Scientist: The target is a bacterial DUF1272 domain-containing protein: MKKKISLQLLTQIGMLEIRPTCEHCNKALPYNSKEAMICTFECTFCKDCVDYVLQLVCPNCGGDFQPRPIRPSHLLSKYPVSAKTVYKPVNVEAHLKSINKT

The starting antibody Fv, numbered sequentially along each chain, is: VH: EVQLVQSGAEVKKPGSSVKVSCKASGGTFREGLSSWVRQAPGQGLEWMGVIILSVGFINYAQKFQGRVTITADESTSTAYMELSSLRSEDTAVYYCARGEKHHYRTEYWGQGTLVTVSS VL: NFMLTQPHSVSESPGKTVTISCTRSSGDIDSDRLQWYQQRPGSAPTTVIYEGDKRFSGVPDRFSGSIDSSSNSASLTISGLKTEDEADYYCQSFDSSSRTHVFGGGTKLTVL

This is the structural model for those sequences.
Amino acid sequence: MKKKISLQLLTQIGMLEIRPTCEHCNKALPYNSKEAMICTFECTFCKDCVDYVLQLVCPNCGGDFQPRPIRPSHLLSKYPVSAKTVYKPVNVEAHLKSINKT
Amino acid sequence: EVQLVQSGAEVKKPGSSVKVSCKASGGTFREGLSSWVRQAPGQGLEWMGVIILSVGFINYAQKFQGRVTITADESTSTAYMELSSLRSEDTAVYYCARGEKHHYRTEYWGQGTLVTVSS
Amino acid sequence: NFMLTQPHSVSESPGKTVTISCTRSSGDIDSDRLQWYQQRPGSAPTTVIYEGDKRFSGVPDRFSGSIDSSSNSASLTISGLKTEDEADYYCQSFDSSSRTHVFGGGTKLTVL
Repeated sequence: MKKKISLQLLTQIGMLEIRPTCEHCNKALPYNSKEAMICTFECTFCKDCVDYVLQLVCPNCGGDFQPRPIRPSHLLSKYPVSAKTVYKPVNVEAHLKSINKT
Repeated sequence: EVQLVQSGAEVKKPGSSVKVSCKASGGTFREGLSSWVRQAPGQGLEWMGVIILSVGFINYAQKFQGRVTITADESTSTAYMELSSLRSEDTAVYYCARGEKHHYRTEYWGQGTLVTVSS
Repeated sequence: NFMLTQPHSVSESPGKTVTISCTRSSGDIDSDRLQWYQQRPGSAPTTVIYEGDKRFSGVPDRFSGSIDSSSNSASLTISGLKTEDEADYYCQSFDSSSRTHVFGGGTKLTVL
């Protein structure tokens, strides 16, 4: 029982987290959205925010963004989307200043 | 499906201002991207600016900075473009355009509004 | 800031194939943010290609888009040319440094 629970926890830690909303504007980003963008730490924004607000730079890590891969629908019952909702609107002026200083 | 209907043609004198409206039906107005593009007679398309209400973003082409103001009224689903200090070179057809899905920058175009600037 | 350069005009016979180029002057061409528009005389533009090579809804499959990284250019290819394809064609992209849209100068396609 302990070994089985530990192995299951380790596999869950290694999976891509599909967050349901954009961190800046709260737009819905369901698992099959072509609008969802993620950074290397899986912070999630919609494509419009990435382009027009963030100037392609993640406000949390300073890295770039890639389109979020779409999880095949038949795997969603076993590996559901994250319940984690993050709403943390970016201070655009401060963010753009920090990009320009680097 | 989104439909865009613009206000009618206008004739203006140099030094005045014009405000063109663009009413959208269908789609999600607040989350959509609204752009304004003009075309002088015999010329190409020239981007003027963009507004996105949901992300709180407005930006203008440098050429029009200080003369153009783009606004949107969510309650009427209507975008506006106002161009001040008009010159004869501002004679053009003015288009509104909308992107409802963000992988489509400008999916839908209005019919165009002819603005003629003459003395 | 960059420019998108297109040939001023191209012409070809019905049934043939034409390719219209769109070359970015500085920075790498960005297929994810590149569109093609068609504008028939007297009409508003309509979207043909988005994200470099994807056809917009209702666009015939004889229209195709491509990217050539080595020449820093995009191409619109129209096969099986029809007289109704006679129009102006514009490429458009996004300048991330200024967060602005950039249009090419346009190409007049004549079908003779």

Colleague: All structures and binding outcomes here are computational predictions, not measurements.

Scientist: VH F57Y changes a CDR-H2 ring that rests against target Y52. Does it undermine what the starting design does well?

Colleague: Yes, predicted binding falls sharply, and no reliable pose emerges. The added hydroxyl may be costly to bury without a partner. The starting design remains the incumbent.

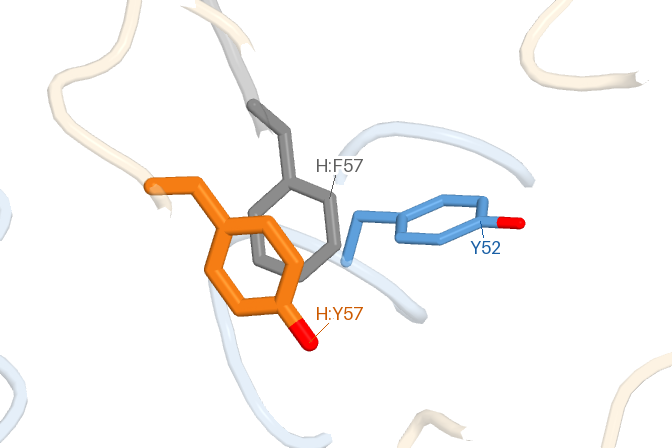
VH F57Y beside target Y52, with the old side chain gray, the new one orange and target residues blue. Dashes in these pictures mark polar contacts in a single prediction; the discussion ignores those that don't recur across predictions.

Scientist: Now combine VH F57Y with VH H102Y and VL F94Y. In CDR-H3, H102 hydrogen-bonds to target E35 and touches K47; in CDR-L3, F94 lies against target D51 and Y52. Summarise the consequence.

Colleague: Greatly reduced predicted binding, with no dependable placement. VH F57Y could explain that alone, so the other tyrosines can't be judged.

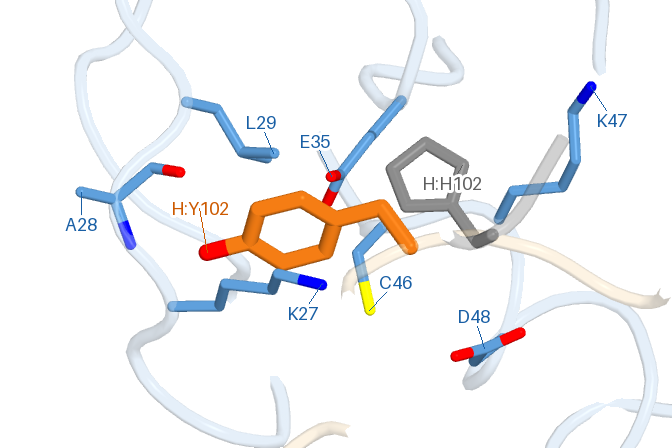
VH H102Y, overlaid on the incumbent's pose, near target E35, K47 and D48.

Scientist: Take VH H103D, VH R105Y and VL F94K. In CDR-H3, H103 grazes target K47, while R105 salt-bridges target D51 and hydrogen-bonds to Y52, the pair VL F94 touches. Weaker or stronger?

Colleague: Much weaker, the prediction says. The pose is uncertain, but putting lysine's charge in place of an aromatic contact may contribute.

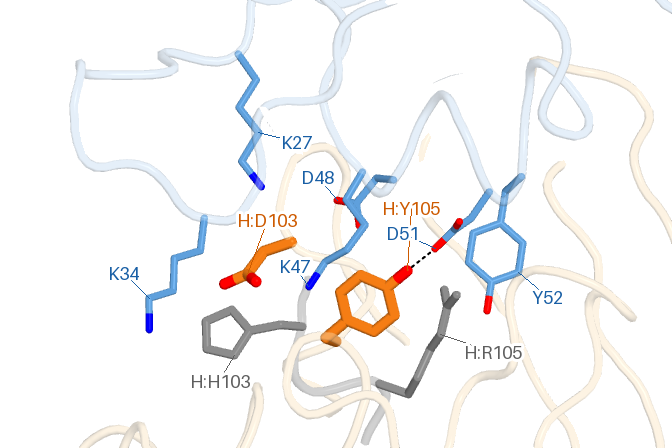
VH R105Y and H103D near target K47, D51 and Y52.

Scientist: Is VH R105H alone, replacing that partner of target D51 and Y52, an improvement?

Colleague: No, it's predicted to be on par, so the incumbent stays. Histidine only brushes both residues, suggesting that the arginine's bonds are dispensable here.

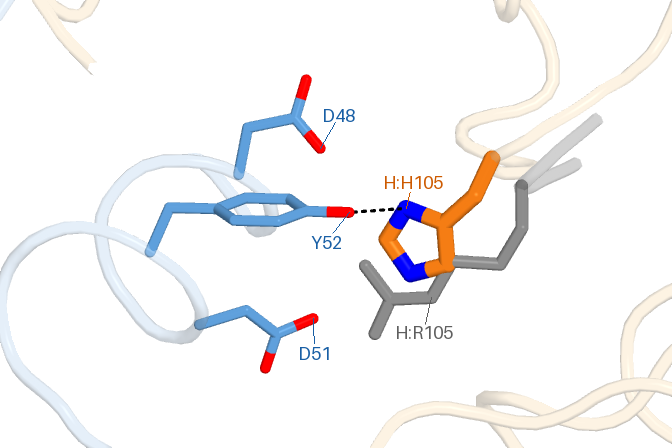
VH R105H beside target D48, D51 and Y52.

Scientist: VL R99, in CDR-L3, lies against target Y52 and hydrogen-bonds to its backbone. Does VL R99F enhance binding?

Colleague: No, it greatly reduces predicted binding and leaves the docking unresolved. Phenylalanine can pack but cannot donate that hydrogen bond, a plausible cause.

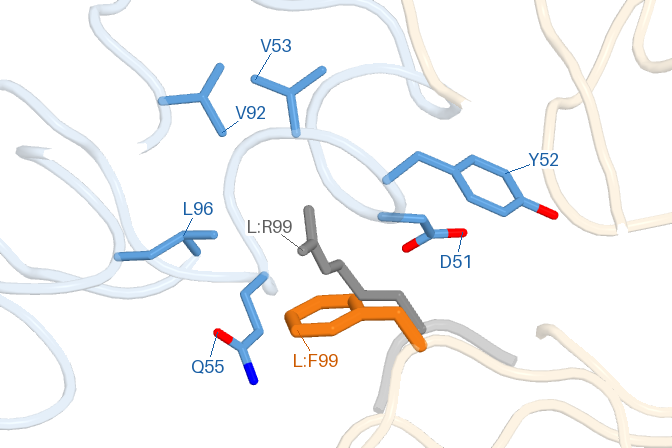
VL R99F, overlaid on the incumbent's pose, near target Y52, V53 and Q55.

Scientist: Consider VH K101H with VL S97V and R99D. Besides that same arginine, these replace CDR-H3's K101, which skims target E35, and CDR-L3's S97, whose backbone bonds to target Q55. Do they undermine the incumbent?

Colleague: Yes, severely in the model, which finds no trustworthy pose. Aspartate also lacks the arginine's donor and might repel target D51, though the mutations can't be separated.

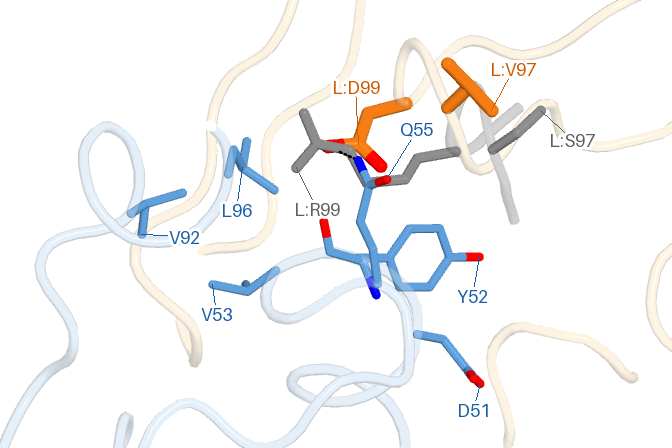
VL R99D and S97V near target D51, Y52 and Q55.

Scientist: Next come VH H102G, VH Y104T and VL S96I. VH H102 contacts target E35 and K47, while its loop neighbour Y104 has no steady partner. VL S96, in CDR-L3, touches target L56 and bonds through its backbone to Q55. What is the consequence?

Colleague: Enhanced predicted binding, making this mutant the incumbent. The VH G102 backbone hydrogen-bonds to target K47 and D48, and VH T104 bonds to K47 and D51 while packing against D51 and Y52. VL I96 keeps its backbone bond and rests against both Q55 and L56.

Elsewhere, VH K101 gains a salt bridge to target E35, while VL E51 loses one to K47. Smaller residues may let CDR-H3 settle closer while isoleucine adds nonpolar surface, but the gain belongs to the set.

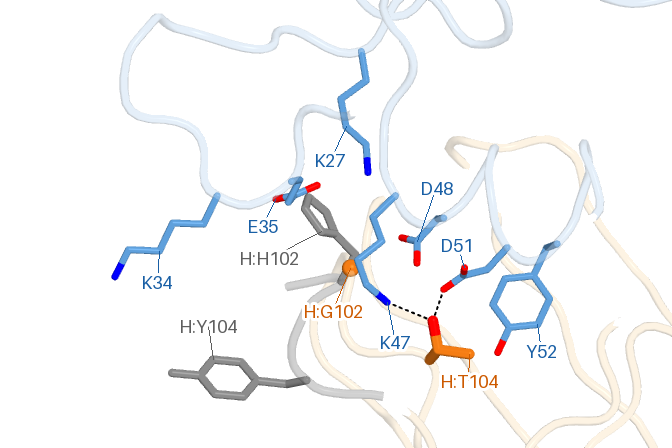
VH H102G and Y104T near target E35, K47, D48, D51 and Y52.

Scientist: VH G102H restores histidine where the glycine backbone bonds to target K47 and D48. Would that bind weaker or stronger?

Colleague: Weaker, by prediction. Histidine bonds to target E35 again, but the VH K101 salt bridge and VH T104 hydrogen bonds disappear. This isolates glycine as helpful, probably through its small size or flexibility.

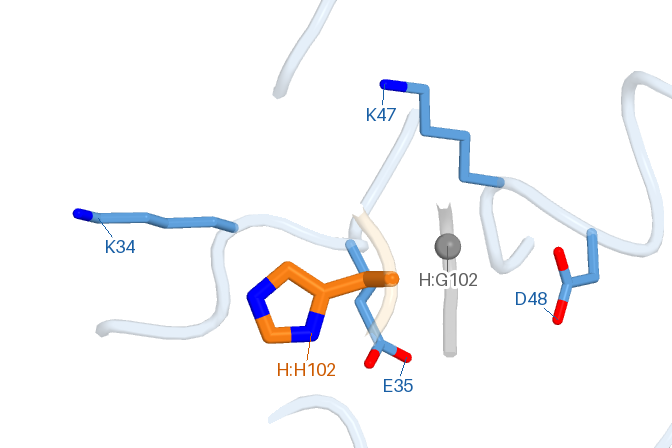
VH G102H near target K34, E35, K47 and D48.

Scientist: VH G102K replaces the same glycine, and VL F94M replaces the ring against target D51 and Y52. Is the pair an improvement?

Colleague: No, it's a predicted step backward. Methionine keeps the ring's contacts, but lysine hardly reaches target E35, and VH K101 again loses its salt bridge. Losing glycine is the likelier cause, though methionine isn't cleared.

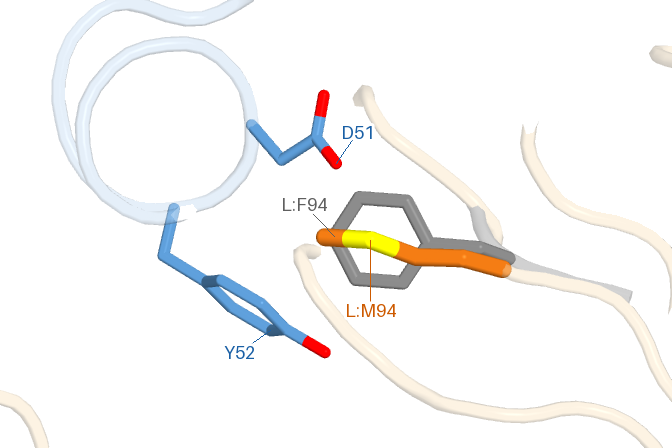
VL F94M beside target D51 and Y52.

Scientist: VH L33, in CDR-H1, now only grazes target Y52, and VH S54, in CDR-H2, skims target C25 and K27. Does L33P with S54N enhance binding?

Colleague: Yes, it enhances predicted binding, and both join the incumbent. Proline lightly touches target D48 and Y52, and asparagine stays at the edge of C25 and K27. The contacts don't explain the gain. VH T104 even loses its bonds to target K47 and D51, so those seem inessential.

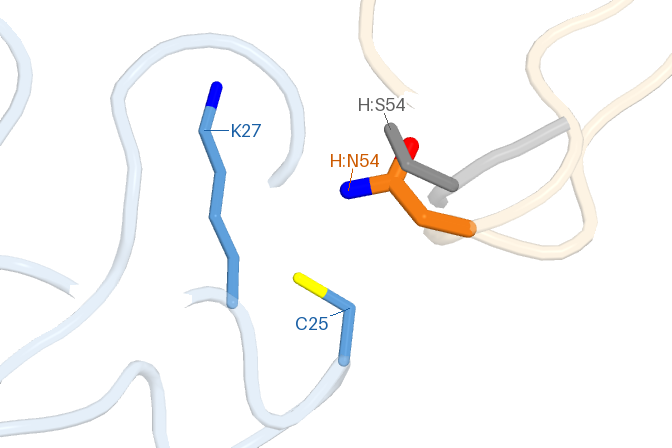
VH S54N beside target C25 and K27.

Scientist: Does VH N54L, at that light contact with target C25 and K27, undermine the incumbent?

Colleague: Yes, modelled binding drops, although leucine packs against both. This position may prefer a polar side chain; more contact isn't automatically better.

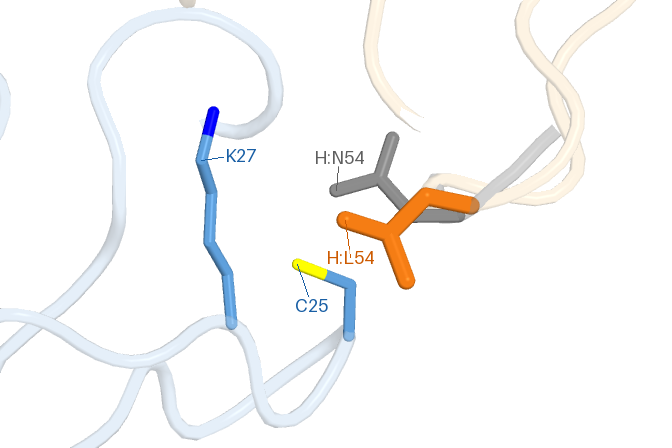
VH N54L beside target C25 and K27.

Scientist: Try VH G102Y with VL E51R and S97R. VH G102 now just brushes target E35, VL E51 in CDR-L2 again salt-bridges target K47, and the VL S97 backbone bonds to target Q55. Summarise the effect.

Colleague: Sharply reduced predicted binding. VL R97 keeps the backbone bond, but neither VH Y102 nor VL R51 holds a steady contact. Reversing the charge facing target K47 and giving up glycine could both hurt.

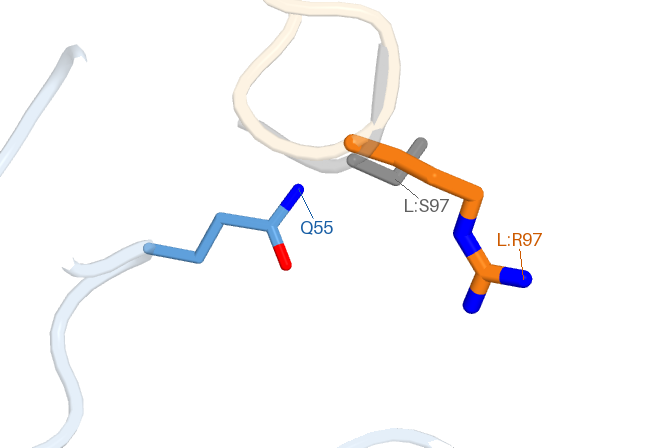
VL S97R beside target Q55.

Scientist: VH P33 grazes target D48 and Y52. VH V55, in CDR-H2, sits against target D48 and C49, its backbone bonding to H24. Would P33H with V55H bind weaker or stronger?

Colleague: Far weaker is the expectation, with no settled pose. Histidine may be too bulky for valine's niche, but either mutation could be responsible.

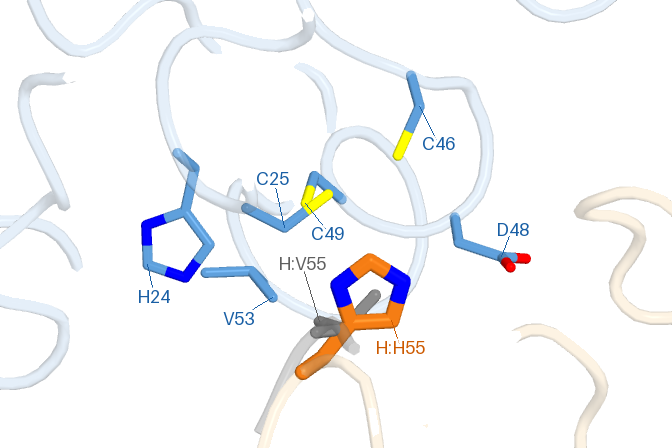
VH V55H near target H24, C25, D48 and C49.

Scientist: VH G99, in CDR-H3, has no stable contact with the target. Is G99P an improvement?

Colleague: Yes, a predicted improvement, and the new incumbent. Proline makes no stable contact either. VL R33 gains packing against target L56, VL R99 loses packing against Q55, and VL K54 approaches the like-charged target K47. Those mixed shifts explain little; proline may stiffen the loop in a useful shape.

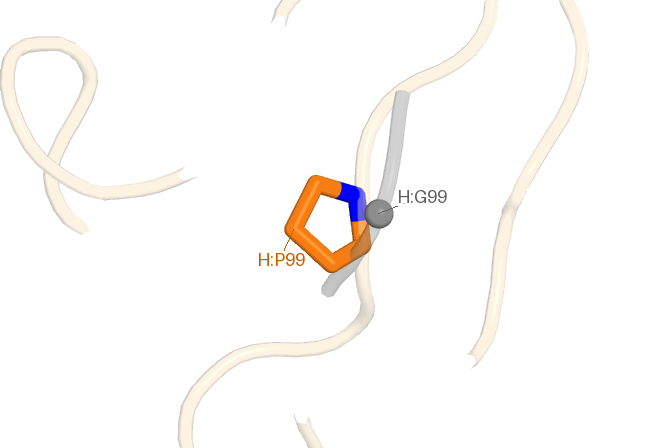
VH G99P, with no target residue near enough to draw.

Scientist: VH E31, in CDR-H1, leans on target K27, and VH V50, in CDR-H2, scarcely meets target Y52. Does E31G with V50W enhance binding?

Colleague: No, computed binding falls steeply, without a credible pose. Tryptophan might crowd target Y52, and glycine removes the side chain that meets K27, but neither is tested alone.

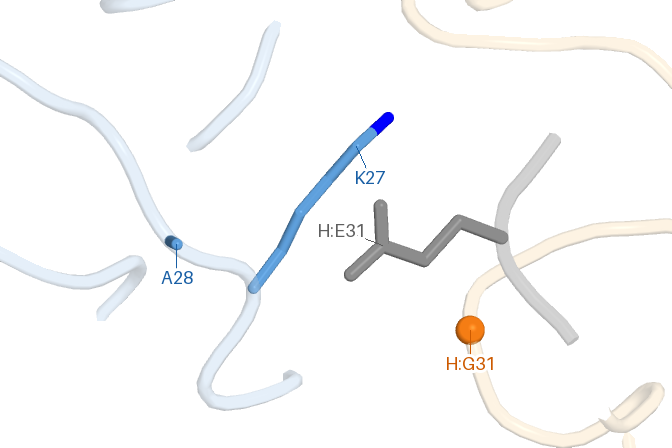
VH E31G near target K27 and A28.

Scientist: Which design comes out best overall?

Colleague: The incumbent carrying VH L33P, S54N, G99P, H102G and Y104T, plus VL S96I. It has a confidently modelled interface and is predicted to bind far better than the start: VH: EVQLVQSGAEVKKPGSSVKVSCKASGGTFREGPSSWVRQAPGQGLEWMGVIILNVGFINYAQKFQGRVTITADESTSTAYMELSSLRSEDTAVYYCARPEKGHTRTEYWGQGTLVTVSS VL: NFMLTQPHSVSESPGKTVTISCTRSSGDIDSDRLQWYQQRPGSAPTTVIYEGDKRFSGVPDRFSGSIDSSSNSASLTISGLKTEDEADYYCQSFDISSRTHVFGGGTKLTVL

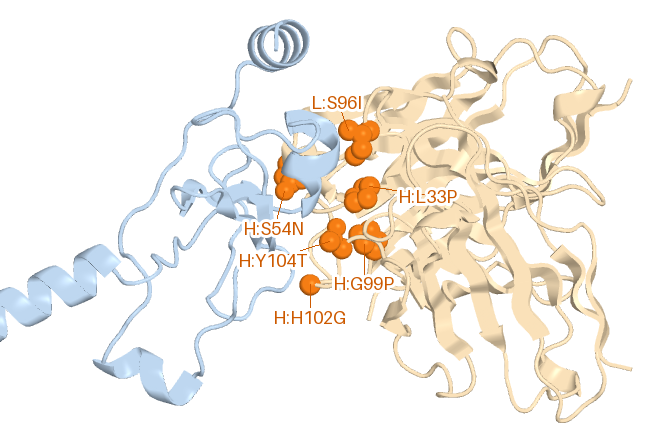
The final complex, with the target pale blue, the binder pale orange and side chains that differ from the start as orange spheres.

Scientist: What does this target want from a binder?

Colleague: The predictions favor surrounding the target's helical Y52 with nonpolar VH I52, VH F57 and VL F94, plus hydrogen bonds from VL R99 and H101. Opposite charges meet nearby: VL R33 and VH R105 pair with target D51, and VL E51 with target K47, although histidine can replace VH R105 in the starting design. On the flanks, VH V55 meets target H24 and C49, and VL I96 covers target Q55 and L56.

They also favor glycine at VH 102, proline at VH 99 and asparagine over leucine at VH 54. VH P33, VH T104 and VL I96 are supported only in combination. Avoid tyrosine at VH 57, phenylalanine at VL 99 and large residues at VH 102. Less certainly, the predictions discourage bulk at VH 50 or 55 and charge reversal at VL 51 or 99.